# Designing a nanobody against a MmcQ/YjbR family protein

The target is a MmcQ/YjbR family DNA-binding protein from Planctomycetota: MVRRLALAFPEAVESSHFDVADFRVRKKIFATIHPTGKSGALLRLGADQTSTLADSDPDTFKSAGGGVALIVQFARVGKAHYAHLIEQAWRAIAPKKALAARDARRGKT

The starting nanobody is: EVQLVESGGGVVQPGGSLRLSCVASRIDIRYYYIAWYRQTPGNQRDWLATITNGGSTKYADSVKGRFTVSRDNAKNTVYLQMNSLRPEDTALYYCRDILNDYWGQGTLVTVSS

The two are predicted to dock like this:
């Protein structure tokens, strides 16, 4: 689920180090899968959203690093909800061309 | 596997300074977020400071203005400069790679007169 969602975004690539997967656009990480495979981080969702999620559903979401990262338990998060959050993470670092390519796909609905 | 090793802890008087180091191996800190936490007995680990992959820094209100996080990419090391130390800063200090959820083993800081 996570790997397929992350790699569907324009210019997204996977990098792996020592059983850790991270997903990048032009060397900037937007998502990770932790070594256990059961959880991962999403970046740049904003401190307000990160804290709101962690407070409302602490079994699924934890804030880390003072709100710079959201830790997500993959077995607990809804698929559609995770898909929305990982897109936000990707959008926070995606270059204009990648954003335009993604938005053009939506404009054809 | 990723390893983080803290050092530089010790005993200092109130008002003193210490510089902690977190040496990373098997990751390149230029691409990761490293944070400092501290823990007193019977309590959860408290977040103190974060340095992002771009070098931006963020601090908890309790240490803002007294603690500074920095890094040396050539040495793959993150630092915590602690100034104006108080007895309530006494704790076990950890660095954490928050993207991969790895923790160091900690370095003890004791602030007492």
């Amino acid at each position: 689920m996570v790997r397929r969602l992350a790699l569907a975004f324009p210019e997204a690539v996977e990098s792996s180090h020592f059983d850790v997967a991270d997903f990048r656009v032009r060397k900037k990480i937007f998502a990770t899968i932790h070594p256990t495979g059961k959880s991962g981080a999403l970046l740049r969702l904003g401190a307000d959203q990160t804290s709101t999620l962690a407070d409302s559903d602490p079994d699924t979401f934890k804030s880390a690093g003072g709100g710079v990262a959201l830790i997500v338990q993959f077995a607990r998060v809804g698929k559609a909800h995770y898909a929305h959050l990982i897109e936000q993470a990707w959008r926070a670092i995606a270059p204009k061309k990648a954003l335009a390519a993604r938005d053009a796909r939506r404009g054809k609905t | 596997e990723v390893q983080l090793v803290e050092s530089g802890g010790g005993v200092v008087q109130p008002g003193g300074s210490l510089r902690l180091s977190c040496v990373a191996s098997r990751i390149d800190i230029r691409y990761y977020y490293i944070a400092w936490y501290r823990q007193t007995p019977g309590n959860q680990r408290d977040w103190l400071a974060t340095i992002t992959n771009g070098g931006s820094t963020k601090y908890a209100d309790s240490v803002k203005g007294r603690f500074t996080v920095s890094r040396d990419n050539a040495k793959n090391t993150v630092y915590l400069q602690m100034n104006s130390l108080r007895p309530e800063d006494t704790a076990l200090y950890y660095c954490r790679d928050i993207l991969n959820d790895y923790w160091g083993q900690g370095t003890l800081v004791t602030v007492s007169s």

The target site combines strand residues, including Val20, Ile29, Thr32, Leu43, Ala64 and Val68, with loops carrying Phe18, His34, Pro35, Gly65 and Gly66. The nanobody's CDR3 lies across Val20, His34, Leu43 and Ala64, its CDR1 reaches Phe18, and its CDR2 and framework hydrogen-bond to the backbone of the two glycines.

All structures and binding outcomes here are computed predictions, not assay measurements. Numbering is sequential along each chain, and each mutant is made from, and compared with, the baseline, the best design so far.

1. What does Tyr102Gly do at the end of CDR3? The modelled interface deteriorates sharply. The tyrosine rests against target Val20 and Pro35, and with glycine the nanobody cannot be placed reliably. Losing the ring and loosening the backbone may both contribute.

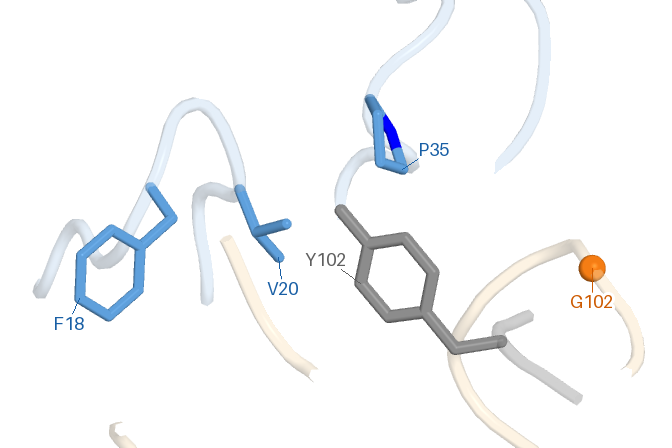
Tyr102Gly is laid onto the earlier pose, with the old side chain gray, the new residue orange and target Phe18, Val20 and Pro35 blue. Only one of the repeated predictions is pictured each time, with dashes for its possible hydrogen bonds; some don't hold up in repeat predictions, and the text doesn't count them.

2. How does Thr50Asn + Leu99Thr + Tyr102Ile fare? It is predicted to bind far worse. In the baseline, Thr50 hydrogen-bonds to the backbone of target Gly65, Leu99 meets target Ile29 and Leu43, and Tyr102 covers target Val20 and Pro35. The mutant yields no dependable complex. Reduced hydrophobic contact is a plausible cause, but no single mutation can be blamed.

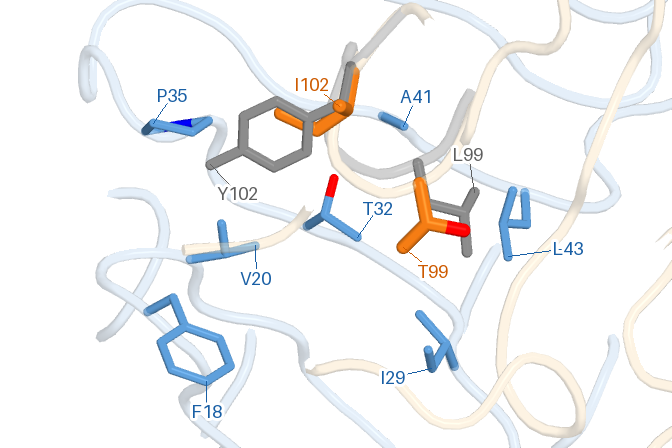
Leu99Thr and Tyr102Ile are overlaid on the earlier pose near target Val20, Ile29, Pro35 and Leu43.

3. What follows from Arg96Tyr at the start of CDR3? The modelled interface improves, and this mutant becomes the baseline. Both side chains only graze target Ala64, so direct contact does not explain the gain. Elsewhere, binder Ile98 gains a backbone hydrogen bond to target His34, Thr50 replaces it against target Gly65, and binder Tyr32 loses its bond to target Asp22. The tyrosine may act by changing how CDR3 sits.

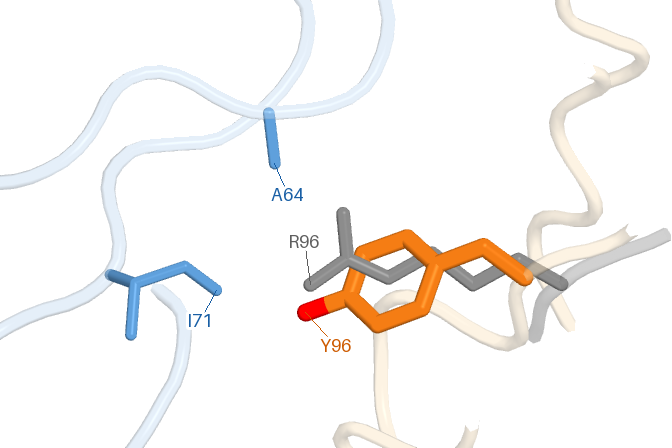
Arg96Tyr is shown with target Ala64 and Ile71.

4. Does Arg26His in CDR1 make a difference? It is predicted to be harmless but no help, so the baseline stands. Histidine lies against target Phe18 as arginine does, suggesting that this contact does not need a full positive charge.

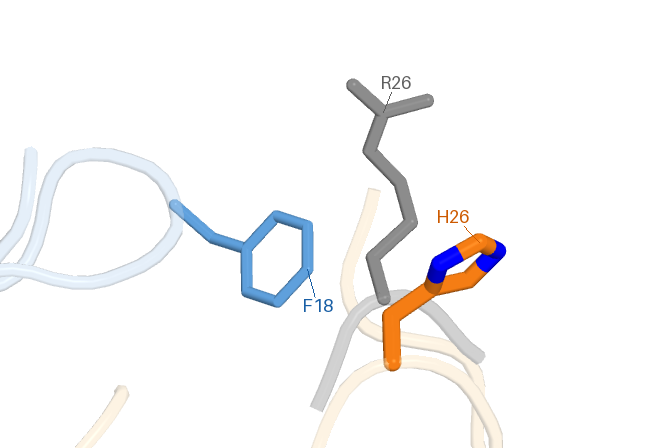
Arg26His is shown beside target Phe18.

5. What about Ala35Val in CDR1? Predicted binding is about the same, and alanine stays. Valine turns a glancing contact with target Gly65 into a closer one, and binder Tyr32 regains its bond to target Asp22. However, binder Thr50 stops packing against that glycine, so gains and losses may cancel.

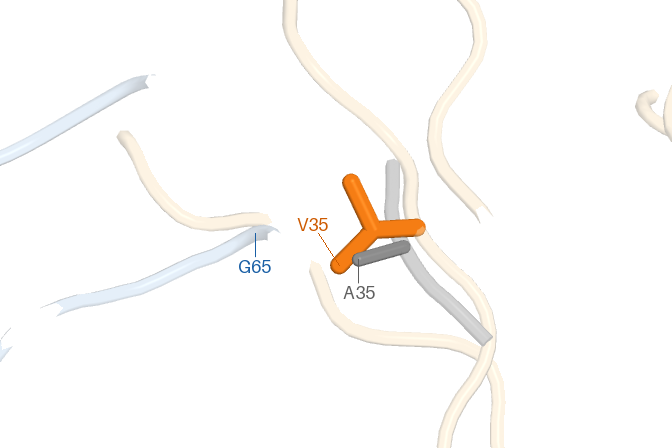
Ala35Val is shown next to target Gly65.

6. How does Tyr31Pro + Tyr96Leu + Leu99Ile compare? The combination is expected to reduce affinity and is dropped. Binder position 31 remains marginal to the interface, Leu96 has no consistent target contact, and Ile99 still meets target Thr32 and Leu43. Binder Ile98 loses its backbone bond to target His34, while Ile99 gains one. These modest shifts do not reveal which mutation is responsible.

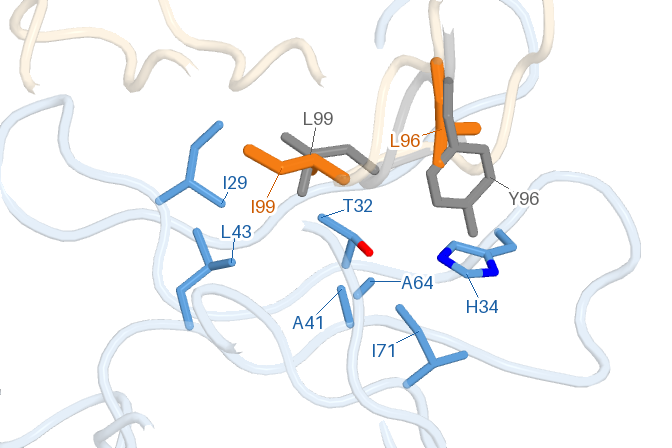
Leu99Ile and Tyr96Leu appear with target Thr32, His34, Leu43 and Ala64.

7. What happens with Asp101Gln in CDR3? It is predicted to diminish binding, so aspartate remains. Glutamine keeps the contact with target His34, reaches target Ile71 and hydrogen-bonds to target Ser39. Extra contacts therefore need not mean a better design. The lost negative charge may matter, as may the shift of a backbone bond with target His34 from binder Ile98 to Asn100.

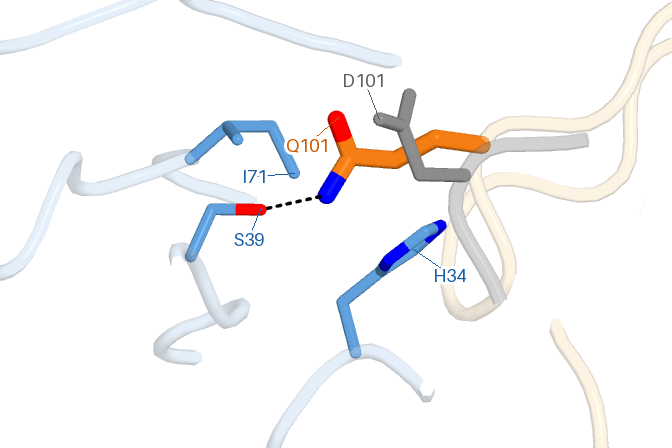
Asp101Gln is shown among target His34, Ser39 and Ile71.

8. What is the effect of Leu99Tyr in the middle of CDR3? It is predicted to be very harmful. Leucine sits against target Thr32 and Leu43, with a backbone bond to the threonine, whereas the tyrosine mutant finds no convincing placement. This largely nonpolar patch may have no room or hydrogen-bond partner for the hydroxyl at the ring's tip.

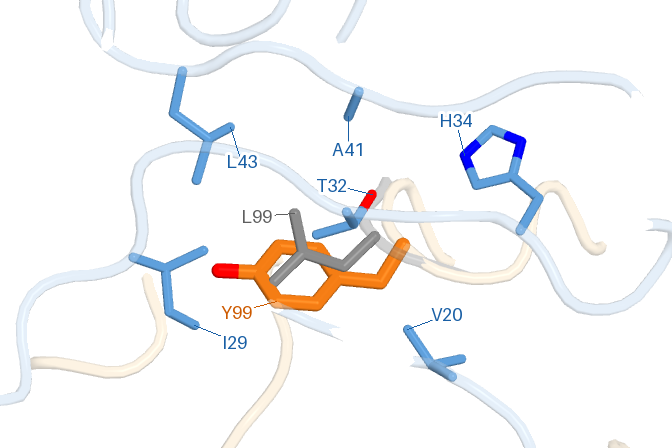
Leu99Tyr appears with target Ile29, Thr32, Ala41 and Leu43.

9. Does Tyr31His in CDR1 change anything? The modelled interface is about as good as before, and tyrosine is retained. In the baseline it only brushes target His17, Arg24 and Ile29, and histidine brushes just the last of these. There is probably little to lose at so loose a contact.

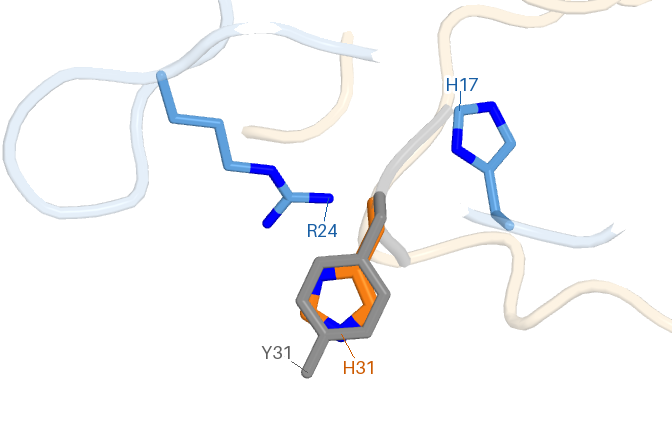
Tyr31His is shown near target His17 and Arg24.

10. How does Lys58Tyr in CDR2 turn out? Expected affinity hardly moves, leaving the baseline as it is. Lysine hydrogen-bonds to the backbone of target Gly66, while tyrosine leans on target Val68 instead. The nonpolar contact appears to make up for the polar one.

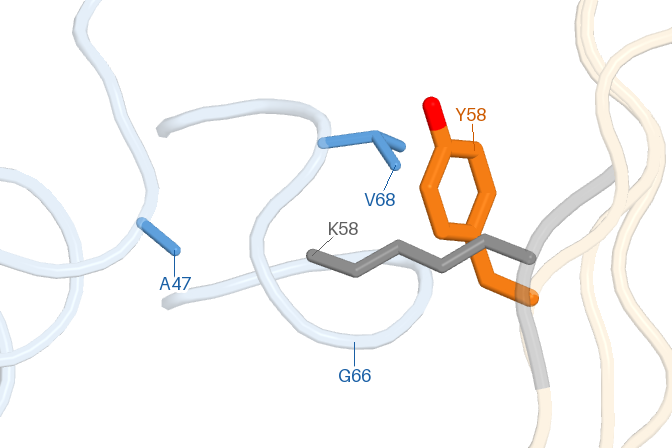
Lys58Tyr is shown with target Ala47, Gly66 and Val68.

11. What does Lys58Trp do at the same position? It is predicted to bind about as well as the baseline, which keeps lysine. Tryptophan also exchanges the bond to target Gly66 for contact with target Val68, and its larger ring brings no evident advantage.

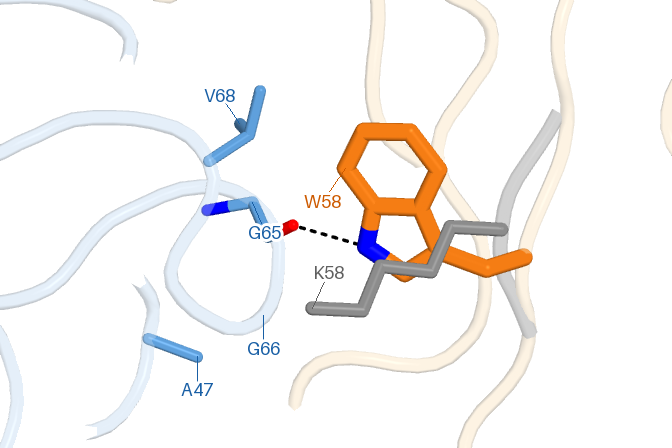
Lys58Trp is shown with target Ala47, Gly65, Gly66 and Val68.

12. What comes of Arg26Leu? The prediction is neutral, and arginine stays. Leucine, like arginine and histidine, rests on target Phe18. With three such different residues serving, that ring seems mainly to need a surface to lie against.

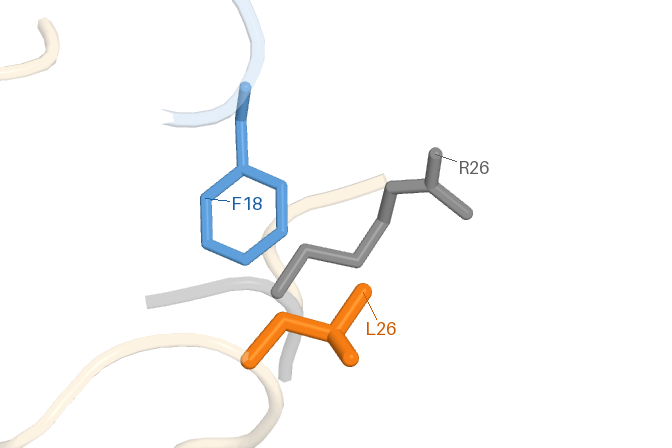
Arg26Leu is shown beside target Phe18.

13. How does CDR3 respond to Ile98Glu? The mutation is expected to reduce affinity greatly. Isoleucine covers target Ala64 and bonds through its backbone to target His34, but the glutamate mutant has no trustworthy bound arrangement. A likely reason is the cost of stripping water from a carboxylate to set it against a nonpolar surface.

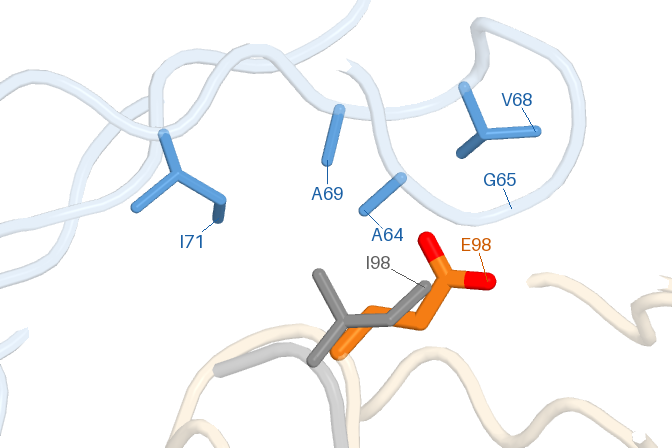
Ile98Glu appears with target Ala64, Val68, Ala69 and Ile71.

14. What results from Asn53Ser + Asn100Leu + Asp101Glu? The set is predicted to boost binding, and all three mutations join the baseline. Leu100 keeps asparagine's contact with target Val20, adds target Pro35 and makes a backbone bond to target His34, which binder Ile98 gives up. Glu101 stays against that histidine and reaches target Ser39 with a hydrogen bond, as glutamine does, but keeps the negative charge. Ser53 in CDR2 only skims target Ile29. The CDR3 changes look the likelier contributors, although none of the three is tested alone.

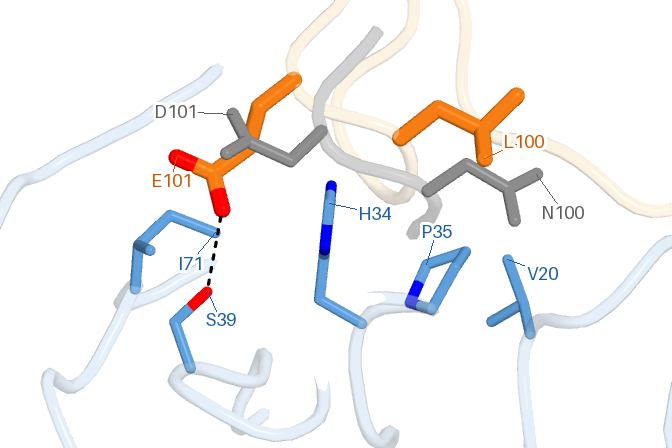
Asn100Leu and Asp101Glu are shown with target Val20, His34, Pro35, Ser39 and Ile71.

15. Where does Leu99Phe lead? It is expected to enhance affinity and is carried forward. Leucine at this stage packs only against target Thr32, whereas phenylalanine spans target Ile29, Thr32, Ala41 and Leu43, apparently filling the patch more fully. This points to the hydroxyl, more than the ring, as the trouble in Leu99Tyr, though the two mutants come from different baselines.

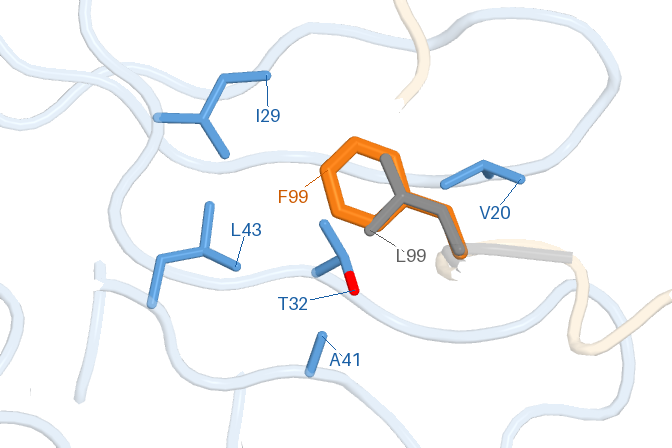
Leu99Phe appears with target Ile29, Thr32, Ala41 and Leu43.

16. What does Glu101Tyr bring? The modelled interface deteriorates severely, so glutamate stays. It contacts target His34 and Ile71 and hydrogen-bonds to target Ser39, while the tyrosine mutant cannot be positioned with any certainty. A bulky, uncharged ring probably suits this partly polar spot less than a flexible acid does.

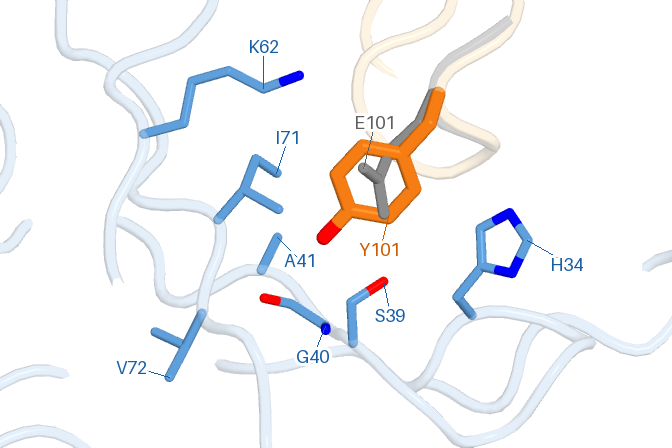
Glu101Tyr is laid onto the earlier pose near target His34, Ser39, Lys62 and Ile71.

The best design is mutant 15, carrying Asn53Ser + Arg96Tyr + Leu99Phe + Asn100Leu + Asp101Glu. Its interface is modelled with confidence, and it is predicted to bind far better than the starting nanobody.

Its sequence is: EVQLVESGGGVVQPGGSLRLSCVASRIDIRYYYIAWYRQTPGNQRDWLATITSGGSTKYADSVKGRFTVSRDNAKNTVYLQMNSLRPEDTALYYCYDIFLEYWGQGTLVTVSS

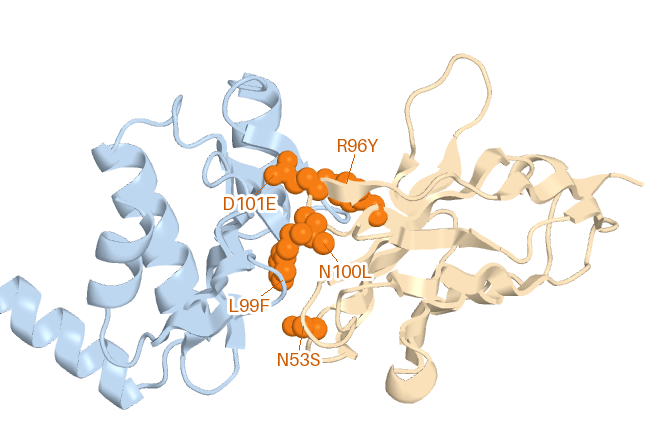
The final complex shows the target in pale blue and the binder in pale orange, with side chains that differ from the start as orange spheres.

The predictions favor a binder whose CDR3 presents a hydrophobic run followed by an acid. Ile98 covers target Ala64, and Phe99 fills the patch formed by target Ile29, Thr32, Ala41 and Leu43. Leu100 lies on target Val20 and Pro35, and Glu101 meets target His34 and Ser39, though these two mutations are supported only as part of a set. Tyrosine is favored over arginine at binder position 96 and over glycine at 102, even though neither tyrosine is a main contact in the final model.

Around this core, binder Tyr37, Trp47 and Thr50 hydrogen-bond to the backbone of target Gly65, and Tyr33 rests on target Leu43 and Val68, but none is mutated alone. Binder positions 26, 31, 35 and 58 accept the single replacements tried without predicted gain. The changes to avoid, according to the predictions, are glutamate at 98, tyrosine at 99, glutamine or tyrosine in place of the acid at 101, and glycine at 102.